# Reshaping a nanobody's interface with bacterial Endonuclease V

The target is bacterial Endonuclease V: MNLLKEKILAIDVHYKESYAKTVGVLFHWDSESPIDIKSVNISEVKEYIPGQFYKRELPCILKLLEQIDVKTLDIIIVDGHVYINNERELGLGGHLYESLRGTIPIIGVAKKSFYNTEKVTQPLYRGKSKNPLFISSIGINTAIAMKKVEQMKGKYRIPDILKILDTKTKEN

The starting binder is a 116-residue nanobody (VHH): EVQLVESGGGLVQAGGSLRLSCAASGSLSIYRRAGWYRQAPGKQRVVVASIRKNGVTSYSNSVKGRFTISRDNAKNTVYLQMNSLKPEDTAVYYCWLRKVGEDDYWGQGTQVTVSS

Computed backbone of the complex, before any changes:
Amino acid sequence: MNLLKEKILAIDVHYKESYAKTVGVLFHWDSESPIDIKSVNISEVKEYIPGQFYKRELPCILKLLEQIDVKTLDIIIVDGHVYINNERELGLGGHLYESLRGTIPIIGVAKKSFYNTEKVTQPLYRGKSKNPLFISSIGINTAIAMKKVEQMKGKYRIPDILKILDTKTKEN
Amino acid sequence: EVQLVESGGGLVQAGGSLRLSCAASGSLSIYRRAGWYRQAPGKQRVVVASIRKNGVTSYSNSVKGRFTISRDNAKNTVYLQMNSLKPEDTAVYYCWLRKVGEDDYWGQGTQVTVSS
């Protein structure tokens, strides 16, 4: 048991014809592979509403969290933004943070930015990629969050752990 | 910039008890984790116990059931109650505090010596 290591959960959702597959990978910052992987399929997925992306995805994430002892988590990473504009309107990550009553810091790791977000995100270049990841956070300083994501294992733009997560969510 | 001062160490016979205290110079409530580690002569430092801001505790196997960690945010103090002490528990005990994603802040340590 490593009492000193931070415990991080990264979560992603992939929508299929008749259900949403939600996967969470548990890891430590220095891990090359997940410590544990949890998943859930959700058959009654809400309709997508433009501009309200989180309303479809957040319930899926919360359902997965029922399988996890969230009191032992130090950070949750989501594929998306904490804020969707410089006025700090909440995105998926911000709504998750509020659903958890601010008890767990959230890092948003997104592949694309929204217009008017330069004050709430930081671009992170990894490997030799010309395309950055966009890092946002709540409950943890964003510069620190960016440094942690930068230091994750992997030689490409997407850290190895997050690539594993993406693959698992797209599997049957 | 937080300063940590450990106290409560000393000499005790095997089977005895000690209570260590770690006073923080600032608010304890901003730290998500706190804990104790120890270093015996000629050995590497090892984590003994940790406690999260939400009260969740963890212990190394060598002290589980004998040691109890607690924190008092109102007094900005972390405690380690050590019962059923053994000569193997002889070490310098260090308090630490952690903000999420940051390096630990460390105390100067307090000596615990358990005689047979």
């Amino acid at each position: 048991m490593n009492l000193l290591k931070e415990k991080i959960l990264a979560i992603d959702v992939h929508y299929k014809e008749s259900y949403a597959k939600t996967v969470g990978v548990l890891f430590h910052w220095d891990s090359e592979s997940p410590i544990d992987i949890k998943s859930v399929n959700i058959s009654e997925v809400k309709e997508y509403i433009p501009g309200q992306f989180y309303k479809r995805e957040l319930p899926c994430i919360l359902k997965l969290l029922e399988q996890i002892d969230v009191k032992t988590l130090d950070i949750i990473i989501v594929d998306g933004h904490v804020y969707i504009n410089n006025e700090r309107e909440l995105g998926l990550g911000g709504h998750l943070y509020e659903s958890l009553r601010g008890t767990i810091p959230i890092i948003g790791v997104a592949k694309k930015s929204f217009y008017n977000t330069e004050k709430v995100t930081q671009p992170l270049y990894r490997g030799k990629s010309k395309n950055p990841l966009f890092i946002s956070s709540i409950g943890i300083n964003t510069a620190i969050a960016m440094k942690k994501v930068e230091q994750m294992k992997g030689k490409y733009r997407i850290p190895d752990i997050l690539k594993i997560l993406d693959t698992k969510t797209k599997e049957n | 910039e937080v300063q940590l001062v450990e106290s409560g160490g000393g000499l005790v016979q095997a089977g005895g008890s000690l209570r260590l205290s770690c006073a923080a110079s600032g608010s304890l409530s901003i730290y998500r984790r706190a804990g104790w580690y120890r270093q015996a002569p000629g050995k590497q430092r090892v984590v003994v116990a940790s406690i999260r801001k939400n009260g969740v505790t963890s212990y190394s196997n060598s002290v589980k059931g004998r040691f109890t960690i607690s924190r008092d945010n109102a007094k900005n103090t972390v405690y380690l109650q050590m019962n059923s002490l053994k000569p193997e528990d002889t070490a310098v005990y260090y308090c630490w505090l952690r903000k999420v994603g940051e390096d630990d802040y460390w105390g100067q340590g307090t000596q615990v010596t358990v005689s047979s």

Residues are numbered sequentially along each chain, not by an antibody scheme. The site consists mostly of target loops, including Leu3 to Glu6, Leu73 and Asp74, and Thr103 to Pro105, together with Lys71 and Thr72 on a helix. All three of the nanobody's binding loops (CDRs) reach it.

Every structure and every effect on binding described here comes from computation, not experiment. Each round alters the baseline, meaning the best design so far.

## CDR2 and the surface facing it

Round 1 makes the change S50R, where binder Ser50 only grazes target Leu3. Relative to the baseline, the predicted interaction becomes weaker. The variant cannot be placed reliably on the target, so its contacts are unknown. A long, charged arginine may fit poorly beside the leucine. Ser50 stays.

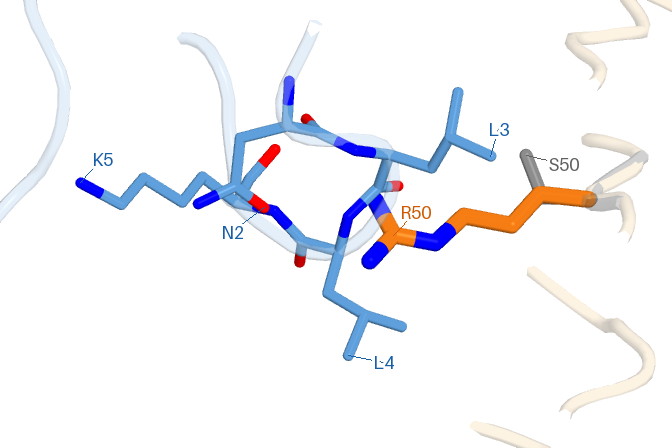
S50R laid onto the earlier design's pose near target Leu3 and Leu4, with the old side chain gray, the new one orange and target residues blue. Each close-up shows one of several predicted models, with close polar atoms joined by dashes; the text follows the consensus of the predictions, so the two can differ.

Round 2 tries S58E, replacing another binder serine that just brushes target Leu3. Should this change be made, recognition of the target is expected to improve. Glu58 touches target Leu4 only lightly, which does not explain the gain, although its negative charge could suit nearby target Lys7. S58E joins the baseline.

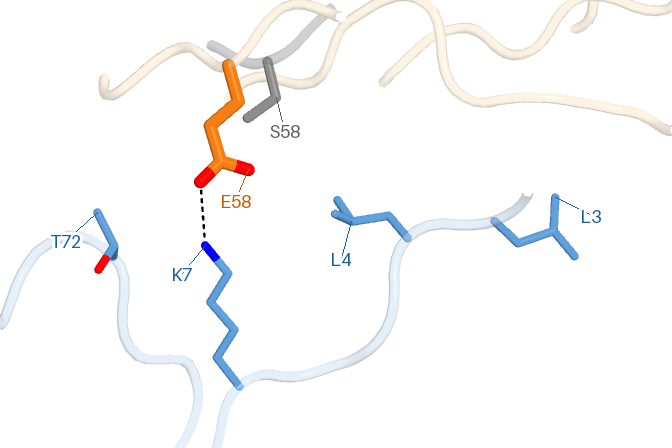
S58E with target Leu3, Leu4, Lys7 and Thr72.

Round 3 revisits the position with E58Q, swapping the glutamate beside target Leu4 for its neutral amide. The change is predicted to be detrimental to binding, even though Gln58 rests against target Leu3. Because the two side chains are similar in size, the comparison suggests that charge matters more here than the added contact. Glu58 stays.

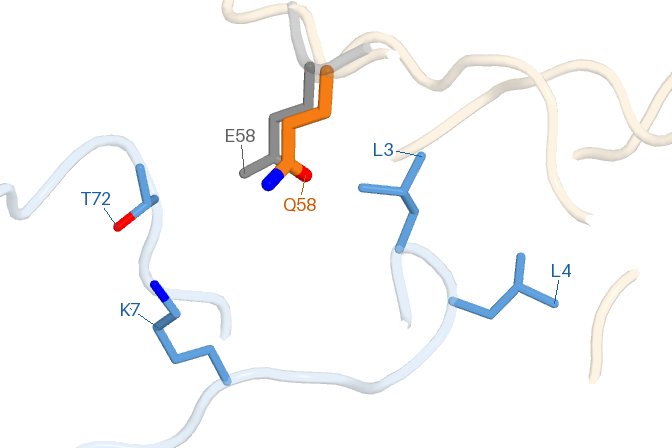
E58Q with target Leu3, Leu4, Lys7 and Thr72.

Round 4 introduces V56H, where binder Val56 lies against target Lys71. Predicted binding moves upward. His56 meets both Lys71 and Thr72, so its ring probably covers this helix better.

The rest of the interface shifts too. Binder Tyr37 and Arg45 reach target Leu3, while binder Arg32 gains contact with target Pro105 but loses its hydrogen bond to target Leu73 and its salt bridge to target Asp74. V56H is carried forward.

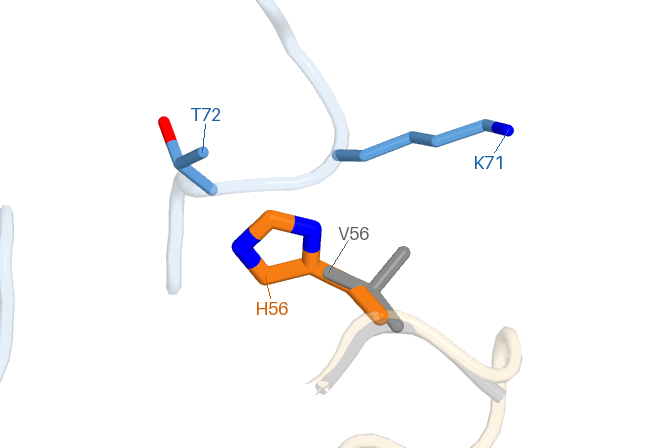
V56H with target Lys71 and Thr72.

## The CDRs and the target's N-terminal loop

Round 5 reverses two charges with R33E and D104K. Binder Arg33 touches target Leu4 and forms a salt bridge with target Asp74, while binder Asp104 lies against target Asn2 and hydrogen-bonds to it through the backbone. The variant's predicted affinity sinks far below the baseline, and no dependable binding arrangement emerges. A glutamate facing Asp74 would plausibly repel it, but the effects of the two changes cannot be separated. Neither is kept.

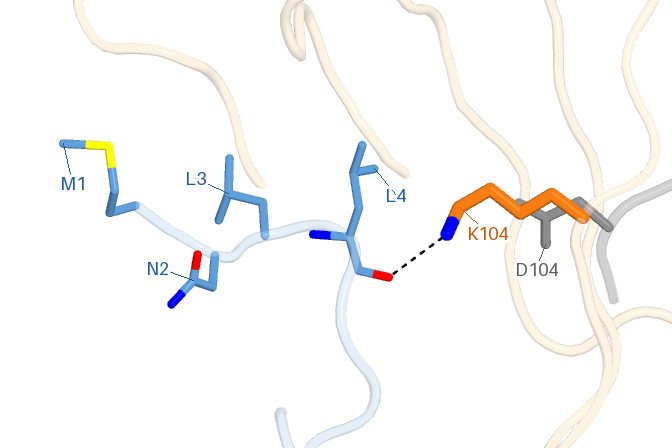
D104K, one of this round's changes, with target Met1 to Leu4.

Round 6 pairs S50P with H56N. Binder Ser50 now skims target Leu4, and His56 covers target Lys71 and Thr72. Together, the changes make the modelled interaction much weaker.

Pro50 contacts target Leu3, but Asn56 reaches only Lys71. Binder Tyr37 and Arg33 lose contacts with target Leu3 and Leu4, respectively, although Arg32 recovers its bonds to target Leu73 and Asp74. Proline may strain the binder's backbone, or the lost ring may be responsible. Both changes are dropped.

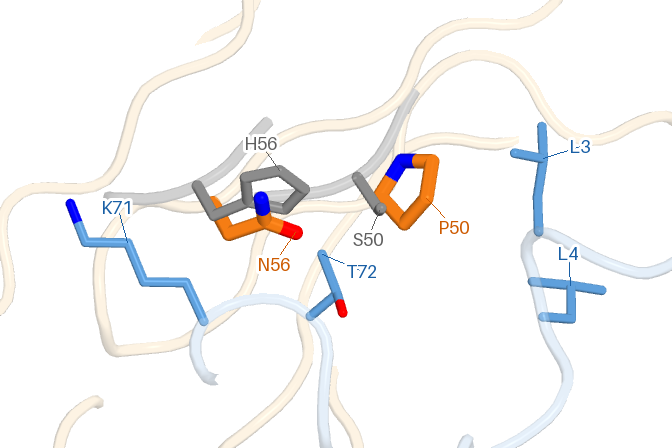
S50P and H56N with target Leu3, Leu4, Lys71 and Thr72.

Round 7 combines G101V and D104H in CDR3. Binder Gly101 makes a backbone hydrogen bond to target Glu6, and Asp104 still contacts target Asn2. With both changes, recognition is expected to deteriorate sharply, and the position of the binder becomes uncertain. Branched valine might crowd the loop or prevent a conformation open to glycine, but His104 could also contribute. The baseline stands.

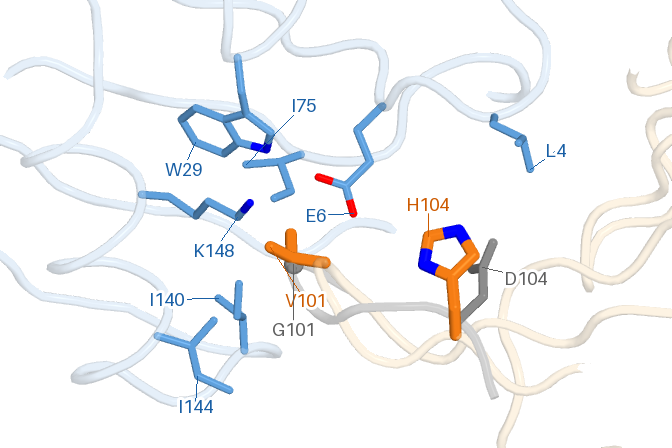
G101V and D104H with target residues including Leu4, Glu6, Ile140 and Ile144.

Round 8 tests D104P alone, again replacing the binder aspartate that meets target Asn2. The change is predicted to be beneficial for binding. Pro104 makes no lasting target contact in this model. Binder Arg32 regains its bonds to target Leu73 and Asp74 while leaving Pro105, and the Arg33 contact with target Leu4 and Tyr37 hydrogen bond to target Leu3 disappear.

Round 6 shows similar shifts with the opposite result, so they are not a sufficient explanation. Proline may instead hold CDR3 in a useful shape. D104P enters the baseline.

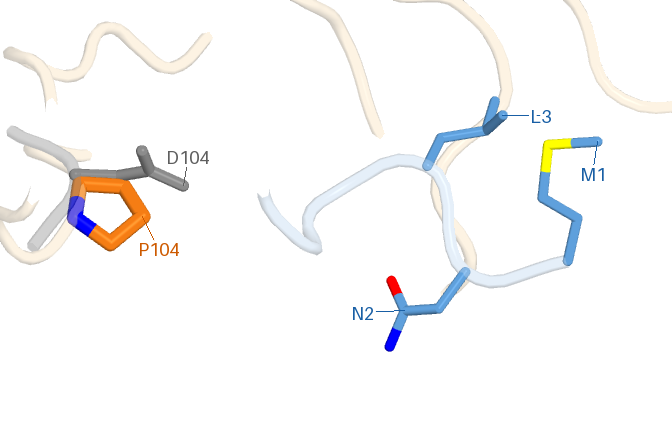
D104P with target Met1, Asn2 and Leu3.

## Around target Asp74

Round 9 brings R52W together with T57A. Binder Arg52 touches target Thr72, hydrogen-bonds to its backbone and forms a salt bridge with target Asp74, but it also sits near positively charged target Lys7. Binder Thr57 has no consistent target contact. For the pair, the direction of predicted binding is upward.

Trp52 lies against Lys7 and Thr72 and hydrogen-bonds to Asp74, which binder Arg33 now also presses against. Ala57 remains out of contact. Tryptophan plausibly removes charge repulsion while offering a broad ring and a hydrogen-bond donor, though neither change is tested alone. Both are adopted.

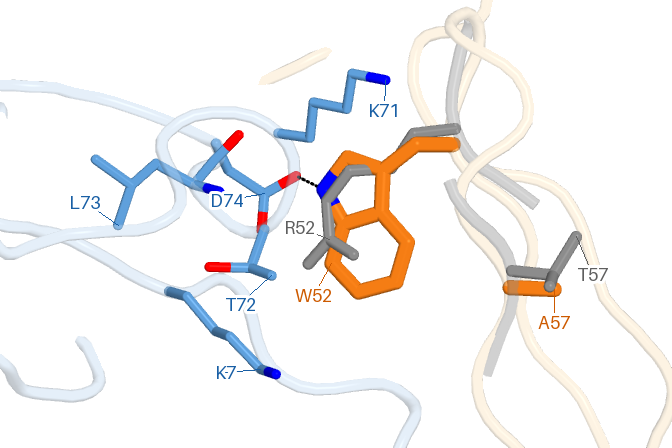
R52W and T57A with target Lys7 and Lys71 to Asp74.

Round 10 makes V100M, where binder Val100 nestles against target Ile75, Pro105 and Ile140. The variant's computed affinity falls well below the baseline. Met100 keeps Ile75 but trades the other two partners for target Glu6 and Asp74, while binder Asn54 gains contact with target Lys71. The longer side chain seems to leave a hydrophobic patch that compact valine fits. Val100 stays.

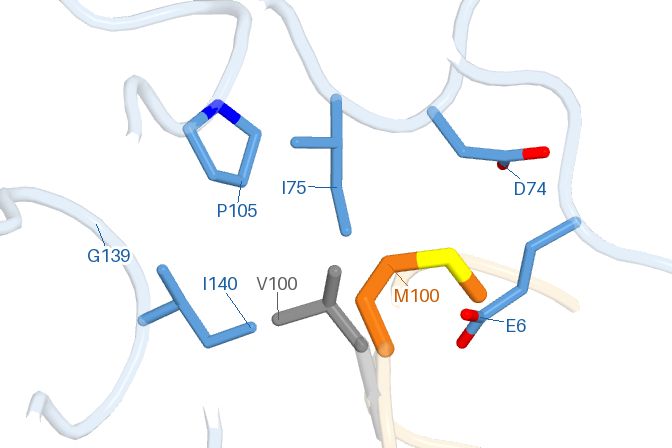
V100M with target Glu6, Asp74, Ile75, Pro105 and Ile140.

Round 11 turns to R32Y in CDR1. Binder Arg32 hydrogen-bonds to the backbones of target Leu73 and Thr103, and lies against target Asp74 in a salt bridge. Tyrosine makes the predicted interaction far weaker.

Tyr32 keeps the Leu73 bond and touches target Asp74 and Pro105, but the salt bridge and Thr103 bond are gone. Binder Arg33 also loses its close packing with Asp74. Ring contact apparently cannot replace arginine's charge and multiple donors, and Arg32 is retained.

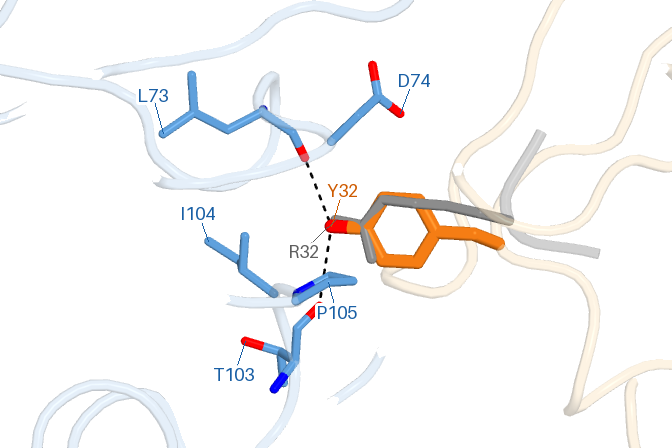
R32Y with target Leu73, Asp74 and Thr103 to Pro105.

## The rim and center of the site

Round 12 tries Y59M, where binder Tyr59 makes only glancing contact with target Leu3. Should the change be made, recognition is expected to continue essentially unaltered. Met59 is just as marginal, although binder Ser50 now settles against Leu3. Position 59 probably contributes little with either residue, and Tyr59 remains.

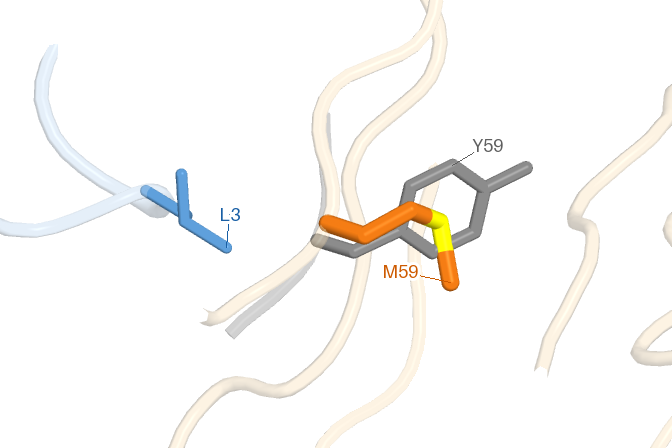
Y59M with target Leu3.

Round 13 makes G101H at the binder glycine whose backbone bonds to target Glu6. The change is predicted to be strongly detrimental to binding, and the model yields no trustworthy placement. With no second change involved, this supports the suspicion from round 7 that position 101 needs glycine's small size or backbone freedom. Gly101 stays.

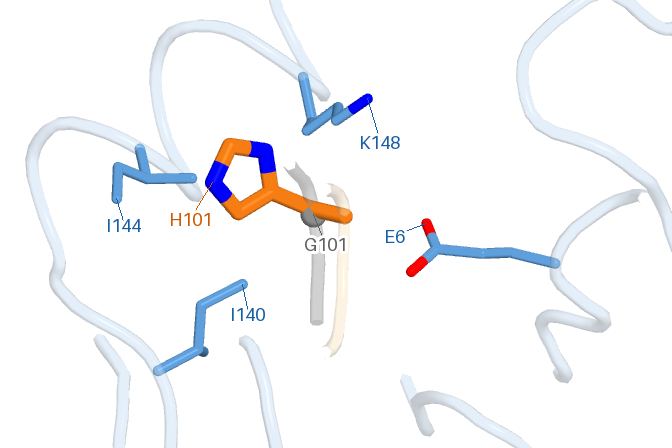
G101H with target Glu6, Ile140, Ile144 and Lys148.

Round 14 tests R32H, replacing the binder arginine that links target Leu73, Asp74 and Thr103. Predicted binding moves downward, though less steeply than with tyrosine. His32 touches Asp74 and hydrogen-bonds to it, but the salt bridge and both backbone bonds are lost, as is binder Arg33's packing against Asp74. Shorter and mostly neutral, histidine seems to do only part of arginine's job. It is not kept.

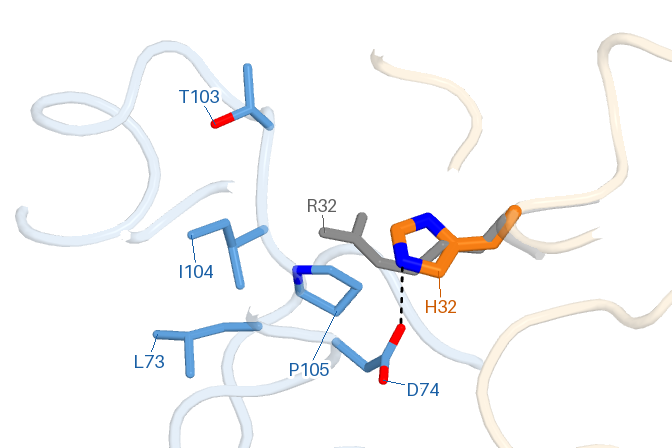
R32H with target Leu73, Asp74 and Thr103 to Pro105.

Round 15 puts R32V at the same position, where the baseline arginine still bonds to target Leu73, Asp74 and Thr103. The variant's predicted affinity drops far beneath the baseline. Val32 holds no stable contact with the target, and binder Arg33 again loses its packing against Asp74. Valine presumably lacks both the reach and the polar groups that this spot requires. Arg32 remains.

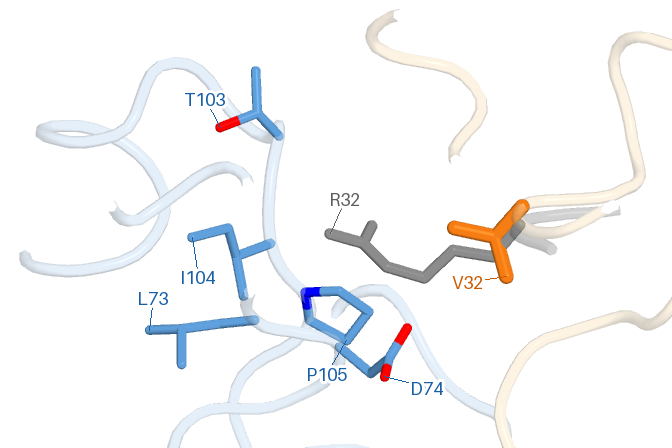
R32V with target Leu73, Asp74 and Thr103 to Pro105.

## The complex as a whole

The best design is the one from round 9, carrying R52W, V56H, T57A, S58E and D104P: EVQLVESGGGLVQAGGSLRLSCAASGSLSIYRRAGWYRQAPGKQRVVVASIWKNGHAEYSNSVKGRFTISRDNAKNTVYLQMNSLKPEDTAVYYCWLRKVGEDPYWGQGTQVTVSS

It is predicted to bind far better than the starting nanobody, with a confidently modelled interface. In this final model, binder Glu58 forms a salt bridge with target Lys7, consistent with the charge preference inferred earlier, and binder Pro104 touches target Leu4.

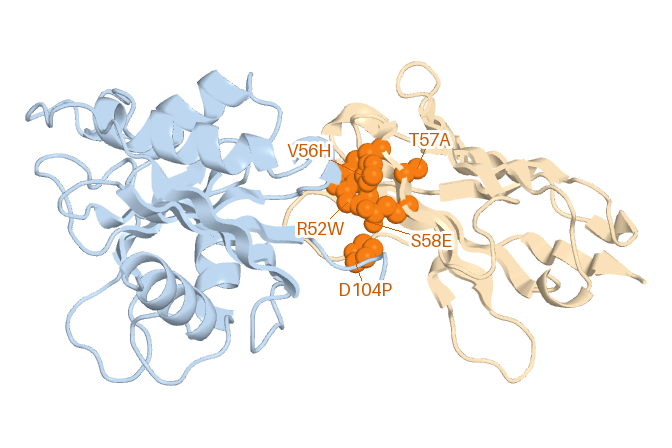
The whole final complex, with the target pale blue, the binder pale orange and the side chains that differ from the start as orange spheres.

## What this target wants from a binder

The predictions favor long, positively charged hydrogen-bond donors around target Asp74. Binder Arg32 and Arg33 both pair with this acid and also bond to the target backbone, with the firmest evidence for Arg32. Near target Lys7, Lys71 and Thr72, they favor a negative charge at binder position 58 and rings at 56 and, probably, 52.

In CDR3, the models prefer compact, hydrophobic Val100 against target Ile75, Pro105 and Ile140, along with glycine at 101 and proline at 104. Binder Val47, Trp96 and Trp106 supply nonpolar cover for target Leu3 and Leu4, though these positions are untested.

The predictions argue against tyrosine, histidine or valine at 32, arginine at 50, a neutral amide at 58, a longer chain such as methionine at 100, and bulk at 101. An acid at 33, proline at 50 and asparagine at 56 are also suspect, but each appears only alongside another change.